# Side-chain choices in a minibinder against Pedobacter immunity protein 22

The target was immunity protein 22 of a Pedobacter polymorphic toxin system, possibly just one domain of it. Its modelled binding site consisted largely of loops, with adjoining helix and strand residues, and mixed acidic side chains with tryptophans.

Target sequence: MAQQKIHVWAGTTDKTEEQFDKYFDQSKFIKDNSDLNQRSQFGKDLNLEKAYDEDWITVYHSRKRISIQSAIEELPIWDDQLEVAIYQAGVKKGLPLINAIISYADDELIIEKPLNSYNNLVYLGSFNNPS

Starting binder, 94 residues: GLSPRDRAILEAARAVIREIYREAADGSGPFRRRFLRARSEERAKRRFLEVSAVPVKRVLRGVEDPEVRRALLRRLRPEAIEAGAELHRALAAQ

Predicted starting complex, target first:
């Protein structure tokens, strides 16, 4: 019954773990949702009006580049056809070796600027994650 | 089918699913809050899948043949879904 759209970003960044994780920090915005300037940079880049749901984000980053196949295994997905689709999108974008991958599940989210850089990463698209 | 080694890995993956269930059901572990917020059985199934995917896949990395590994992941998916459904029903009865 429930189909869930997930959004995936992947790429290589020379950020430290602290710098990489800072992008997602919304601690001030959770306390006071009325000030959109307090959004995480992630929320700002996605033009979200509410705090993103931290239960639905997966963030993988390492200092070492790995195959995109290995990075996809760090995502919370069970479906091999979905893994193939993400892999194909990454190869098409020229990303066979990466050190960061992000997924965010949000059925209503539309990425308005898919060619922008997000935390130094490339947007691979939205995918149906059947459940 | 399965070799004795691959069968042992399958059972280890099943144990991961059971442990996640038990930790959430018994009020211990980091996942209970996520399941209390699931207001429908369908959302609980989805949350269980999300929570269990990486731990299960890490166990399945021991399977050398990628086709066998994929087949085991497909076999385990409905078991994880059912664990999520059972967990939802158990928590709703409290």
């Amino acid at each position: 019954m429930a189909q869930q759209k997930i959004h995936v970003w992947a790429g290589t960044t020379d950020k430290t773990e602290e710098q990489f994780d800072k992008y997602f920090d919304q601690s001030k915005f959770i306390k006071d949702n009325s000030d959109l300037n307090q959004r995480s940079q992630f929320g700002k880049d996605l033009n979200l009006e509410k705090a993103y749901d931290e239960d639905w984000i997966t963030v993988y980053h390492s200092r070492k580049r790995i195959s995109i196949q290995s990075a996809i295994e760090e995502l919370p997905i069970w479906d091999d056809q979905l893994e193939v689709a993400i892999y194909q999108a990454g190869v098409k974008k020229g990303l066979p070796l990466i050190n960061a991958i992000i997924s965010y599940a949000d059925d209503e989210l539309i990425i308005e600027k898919p060619l922008n850089s997000y935390n130094n990463l490339v947007y691979l698209g939205s995918f149906n994650n059947p459940s | 089918g399965l070799s004795p080694r691959d069968r042992a890995i399958l059972e280890a993956a099943r144990a991961v699913i059971r442990e996640i269930y038990r930790e959430a059901a018994d009020g211990s572990g980091p996942f209970r809050r996520r399941f209390l917020r699931a207001r429908s059985e369908e959302r609980a199934k989805r949350r269980f899948l999300e929570v269990s995917a990486v731990p299960v896949k890490r166990v399945l990395r021991g399977v050398e043949d990628p086709e066998v590994r994929r087949a085991l992941l497909r076999r385990l998916r409905p078991e994880a879904i059912e664990a999520g459904a059972e967990l939802h029903r158990a928590l709703a009865a409290q």

All structures and binding changes here came from computer prediction, not from lab measurements. Each design was compared with its parent, meaning the best design up to that point.

## Design 1: R58N

Binder R58, on helix 3, formed a salt bridge with target E74. The binder bearing R58N was predicted to engage the target less tightly than the parent. Asparagine made no steady contact, probably because it was too short to reach E74.

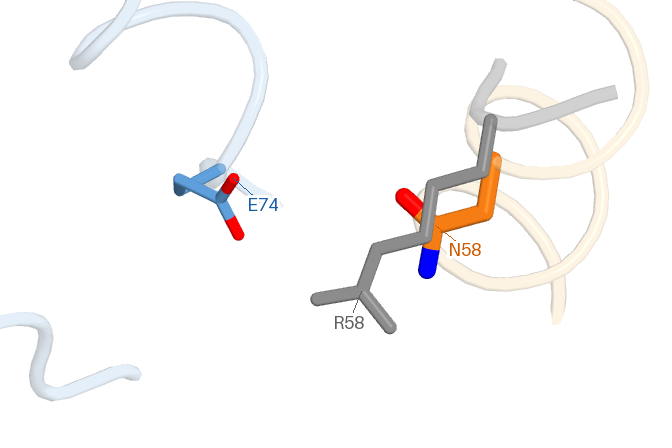
R58N beside target E74, with the old side chain in gray, the new one in orange and target residues in blue. Dashes in these pictures mark polar contacts in a single prediction; the discussion ignores those that don't recur across predictions.

## Design 2: R74K

On binder helix 4, R74 made a salt bridge with target D80. Swapped into the parent, R74K left predicted binding about the same and was not kept. Lysine found no lasting partner, so the bridge seemed dispensable, although a new hydrogen bond from binder R77 to the target S131 backbone may have compensated.

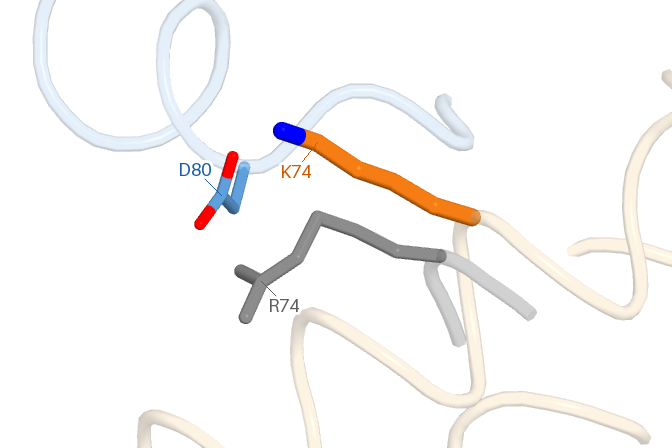
R74K with target D80.

## Design 3: R34K

Binder R34, on helix 2, rested against target D55. In the R34K variant, predicted recognition of the target was intact, and the parent stayed. Lysine only grazed D55, suggesting that this packing contributed little.

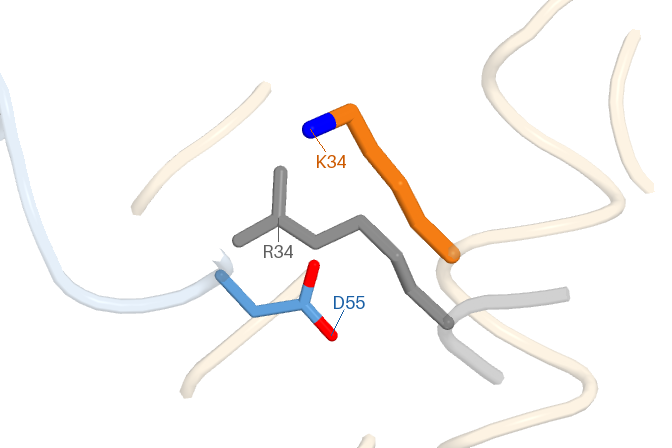
R34K near target D55.

## Design 4: L49V

Binder L49, on helix 3, lay against target W78 and S131, and its backbone hydrogen-bonded to W78. In the L49V variant, the modelled association was weaker than in the parent. Valine preserved the W78 interactions but lost S131, so leucine's extra reach probably mattered. Salt bridges elsewhere also changed, which clouded that reading.

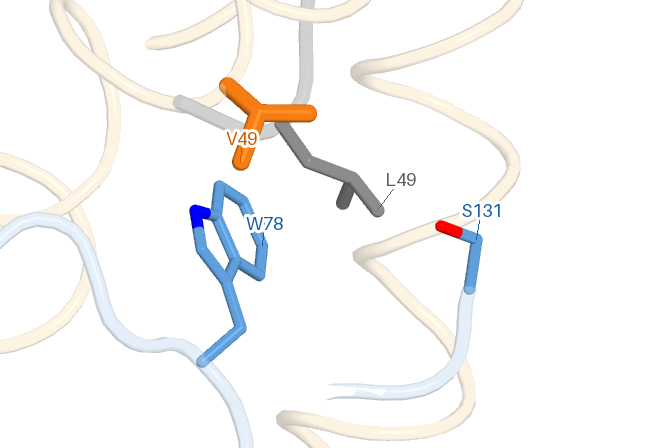
L49V with target W78 and S131.

## Design 5: R70S

Binder R70, on helix 4, leaned on target D80. The R70S variant was expected to bind on par with the parent and was not carried forward. Serine still touched D80 and hydrogen-bonded to it, apparently an even trade.

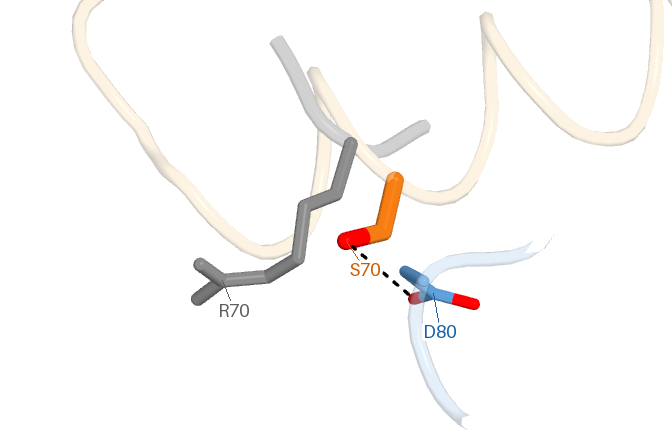
R70S beside target D80.

## Design 6: A53F

Binder A53, on helix 3, nestled against target P76, I77 and W78. The binder bearing A53F was predicted to engage the target far less tightly than the parent. No reliable binding arrangement emerged, so the new contacts were unknown. Most likely the ring could not fit where a methyl group had sat.

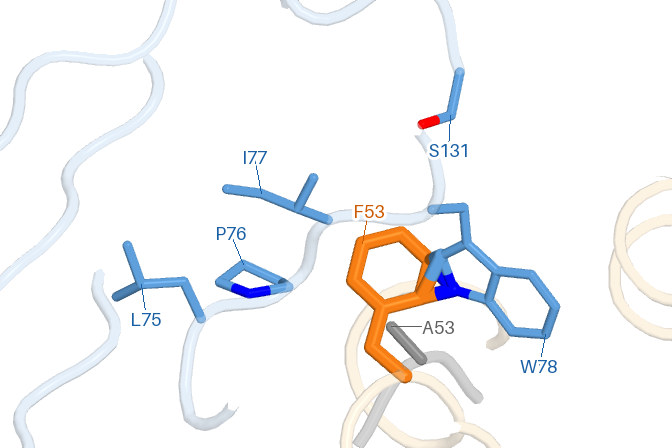
A53F with target L75, P76, I77, W78 and S131.

## Design 7: E50Q

Binder E50, on helix 3, sat against target W56 and P76. Introducing E50Q boosted predicted binding, and this design became the parent. Glutamine retained the packing and added a hydrogen bond to target T58. A neutral amide plausibly suited this spot better than a carboxylate, which is costly to bury on an already acidic surface.

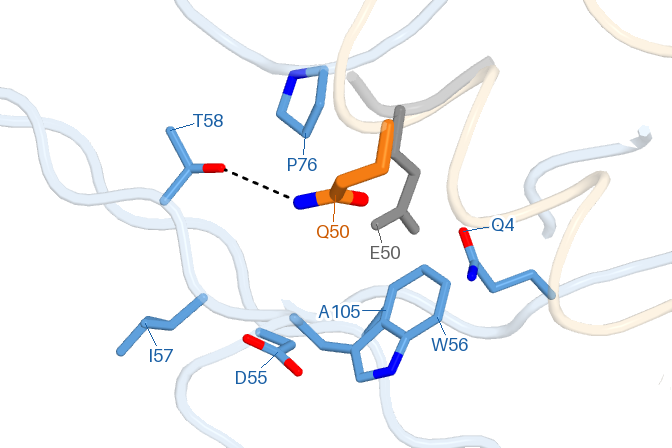
E50Q among target residues including W56, T58 and P76.

## Design 8: Q50L

The parent's Q50 contacted target W56 and P76 and hydrogen-bonded to T58. In the Q50L variant, computed recognition was poorer. Leucine kept the packing but could not bond to T58, and binder R47 lost its hydrogen bond to the target D55 backbone. The position appeared to need a polar tip as well as neutrality.

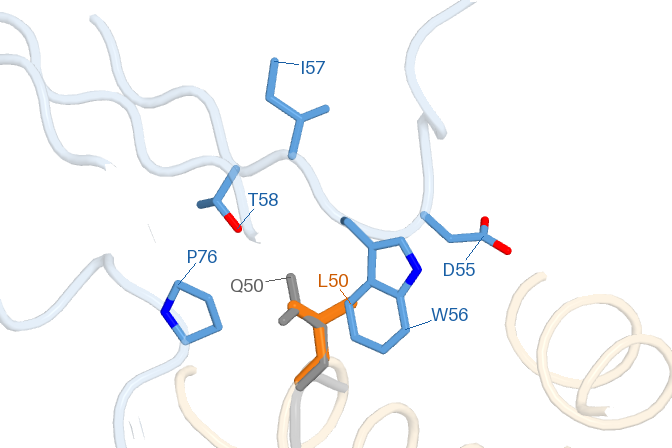
Q50L with target D55, W56, I57, T58 and P76.

## Design 9: R37K

From binder helix 2, R37 formed a salt bridge with target D55. With R37K, the modelled association was about as strong as in the parent, which stayed in place. Lysine made the same bridge, so either cation seemed adequate.

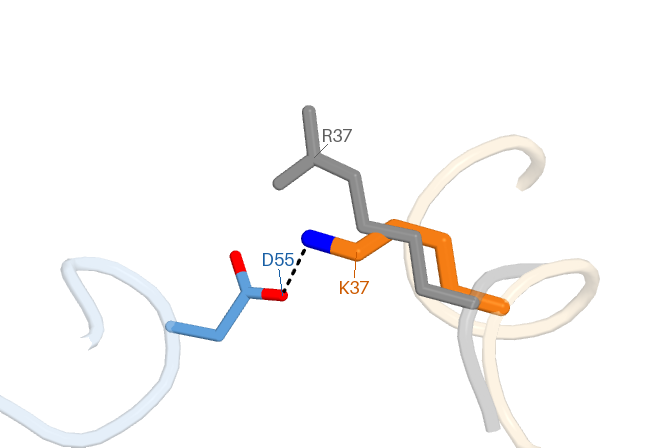
R37K beside target D55.

## Design 10: R70S

In the parent carrying E50Q, binder R70 both touched target D80 and formed a salt bridge with it. The R70S variant was again expected to match the parent's binding and was set aside. Serine scarcely reached D80 this time, implying that little depended on that pairing.

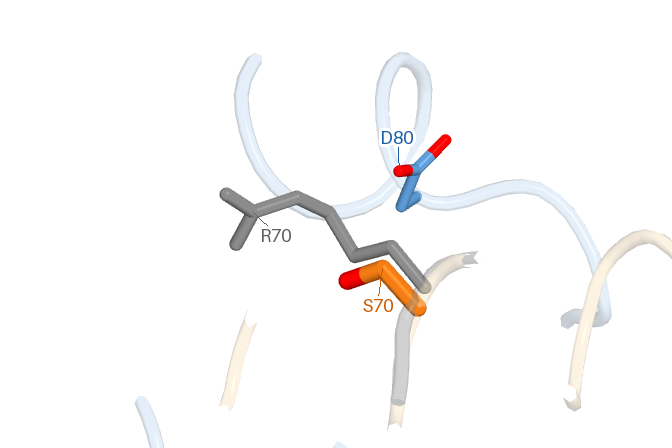
R70S in the E50Q background, with target D80.

## Design 11: A53K

Binder A53 was tucked against target P76 and W78. The binder bearing A53K was predicted to hold the target far less tightly than the parent. Lysine hydrogen-bonded to the target backbone at I72, L75 and I77 and formed salt bridges with E73 and E83. However, the whole binder shifted, and its losses included the bridge from R37 to target D55. As with phenylalanine, size was the likely problem, and new polar contacts apparently could not repay the disturbed fit.

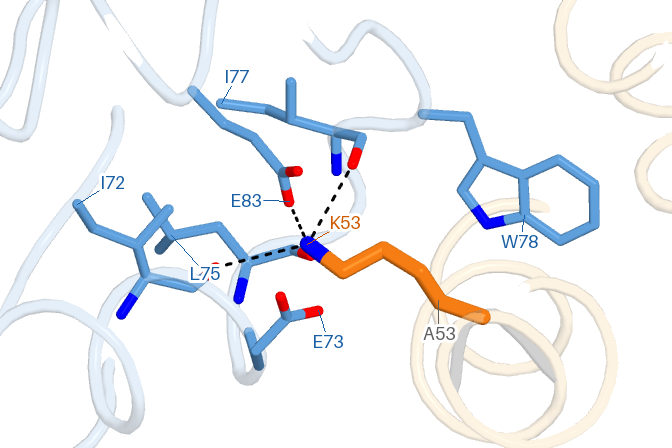
A53K with target I72, E73, L75, I77, W78 and E83, the old binder overlaid on the new pose.

## Design 12: R77K

On binder helix 4, R77 lay against target W78 and S131. Swapped into the parent, R77K improved predicted binding and was carried forward with E50Q. Lysine held both contacts and hydrogen-bonded to the target P130 backbone, as arginine had in the starting design but not in the parent. A slimmer side chain may have settled more easily beside the target's C-terminus.

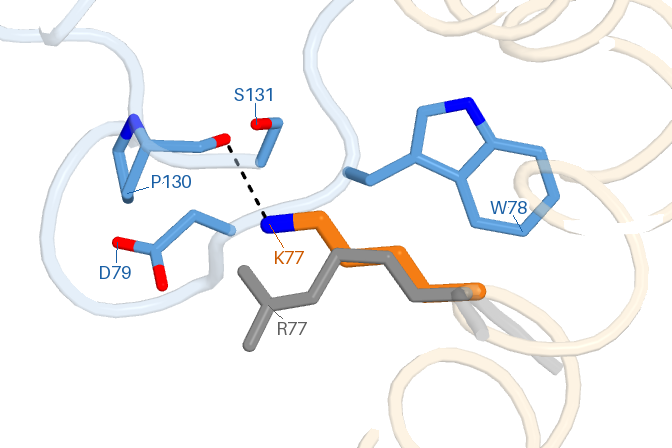
R77K with target W78, D79, P130 and S131.

## Design 13: R58H

Binder R58 still formed its salt bridge with target E74. In the R58H variant, modelled recognition was intact, and the parent was retained. Histidine hydrogen-bonded to E74, which asparagine had not done. Keeping a polar link there seemed to matter more than a full positive charge.

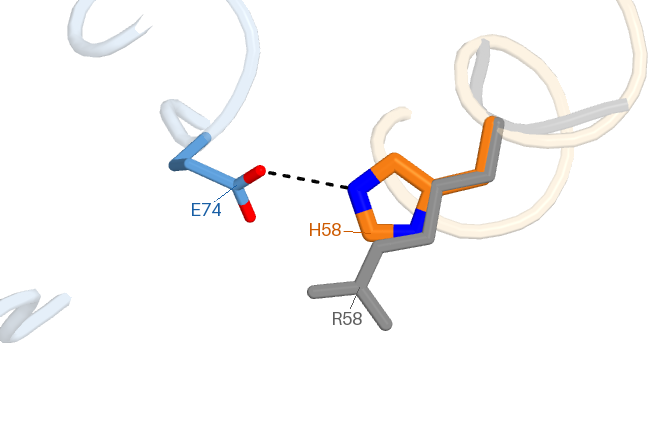
R58H beside target E74.

## Design 14: R47Q

Binder R47, on helix 3, touched target D55 and W56, making a salt bridge to D55 and a hydrogen bond to its backbone. In the R47Q variant, the predicted association was stronger, making this the new parent. Glutamine kept everything except the bridge. Meanwhile, target D55 gained a salt bridge from binder R43 and a hydrogen bond to its backbone from binder R34. Thinning a crowded arginine cluster perhaps let the neighbors engage better.

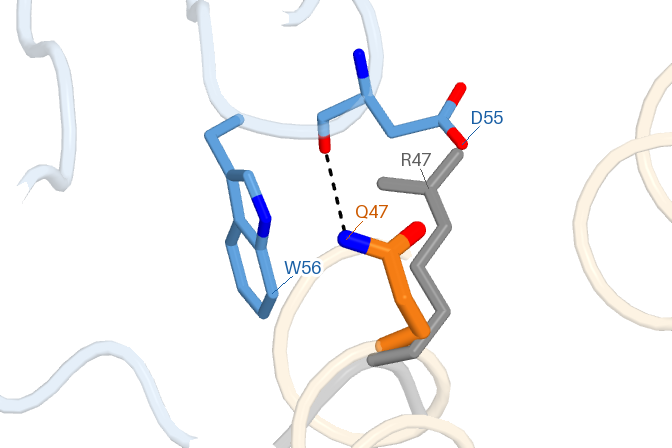
R47Q with target D55 and W56.

## Design 15: K77E

Binder K77 contacted target W78 and S131 and bonded to the P130 backbone. The K77E variant was expected to show binding on par with the parent, so lysine stayed. Glutamate remained against W78 and hydrogen-bonded to S131. This tolerance of charge reversal suggested that lysine's edge over arginine came from fit.

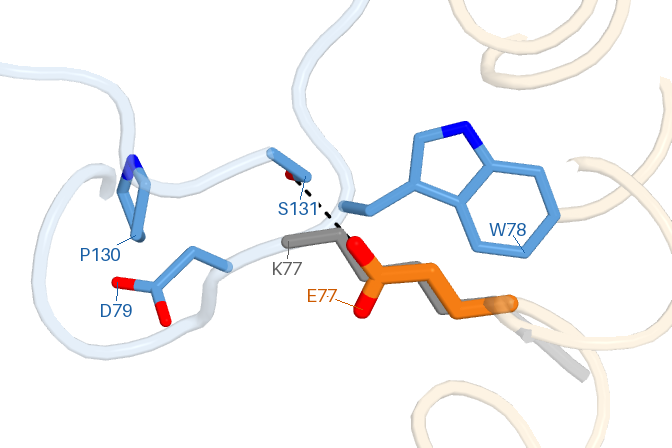
K77E with target W78, D79, P130 and S131.

## Design 16: R61K

Binder R61, on helix 3, formed salt bridges with target E73 and E74. The binder bearing R61K was predicted to engage the target about as tightly as the parent and was not adopted. Lysine bridged only to E73, perhaps enough because binder R58 already paired with target E74.

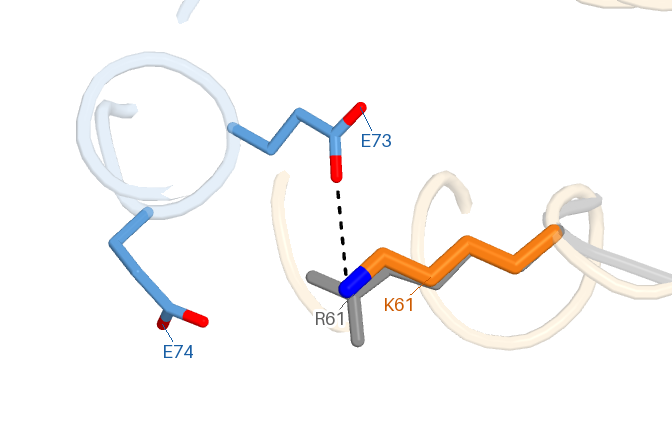
R61K with target E73 and E74.

## Design 17: S52R

Binder S52, on helix 3, only brushed target W78. Placed in the parent, S52R impaired predicted binding. Arginine also made only marginal contact with W78, so its own contacts did not explain the result. The cost may have been indirect, since binder L76 lost its packing against target W78 and binder R46 lost its hydrogen bond to the target Q3 backbone.

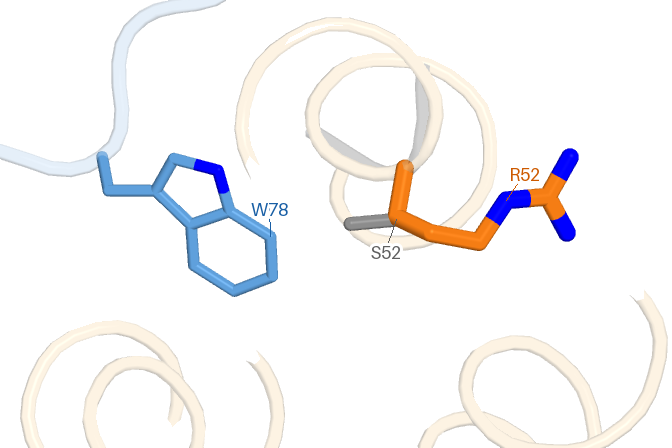
S52R near target W78.

## The best design and what the target wants

The top-ranked variant carried R47Q/E50Q/R77K. Its predicted binding was far better than that of the starting binder, and its interface was modelled with confidence.

Final sequence: GLSPRDRAILEAARAVIREIYREAADGSGPFRRRFLRARSEERAKRQFLQVSAVPVKRVLRGVEDPEVRRALLRRLKPEAIEAGAELHRALAAQ

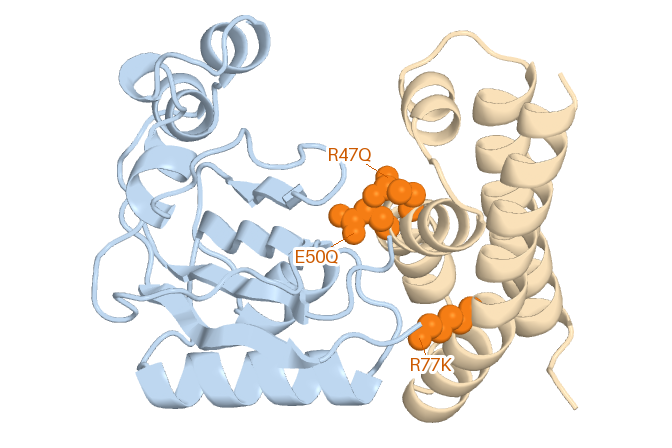
The final complex, with the target in pale blue, the binder in pale orange and the R47Q/E50Q/R77K side chains as orange spheres.

The predictions favored a close fit around target W78, supplied by binder L49, A53, V56, L73, L76, K77 and A80. Position 53 did best with tiny alanine, and position 49 with leucine's reach. At position 77, lysine beat arginine, and glutamate served about as well as lysine. Near target W56, they favored glutamine at binder positions 47 and 50, where neutral amides combined packing with hydrogen bonds to the target's D55 backbone and T58.

Around this core, basic binder residues met the target's acids. Position 58 appeared to need a side chain able to bond with target E74, whereas binder positions 34, 37, 61, 70 and 74 tolerated the mutations tried. Binder R46 and K57 hydrogen-bonded to the target backbone but were never varied. Above all, the predictions argued against bulk at binder position 53, and also against valine at 49, leucine or glutamate at 50, arginine at 52 and asparagine at 58.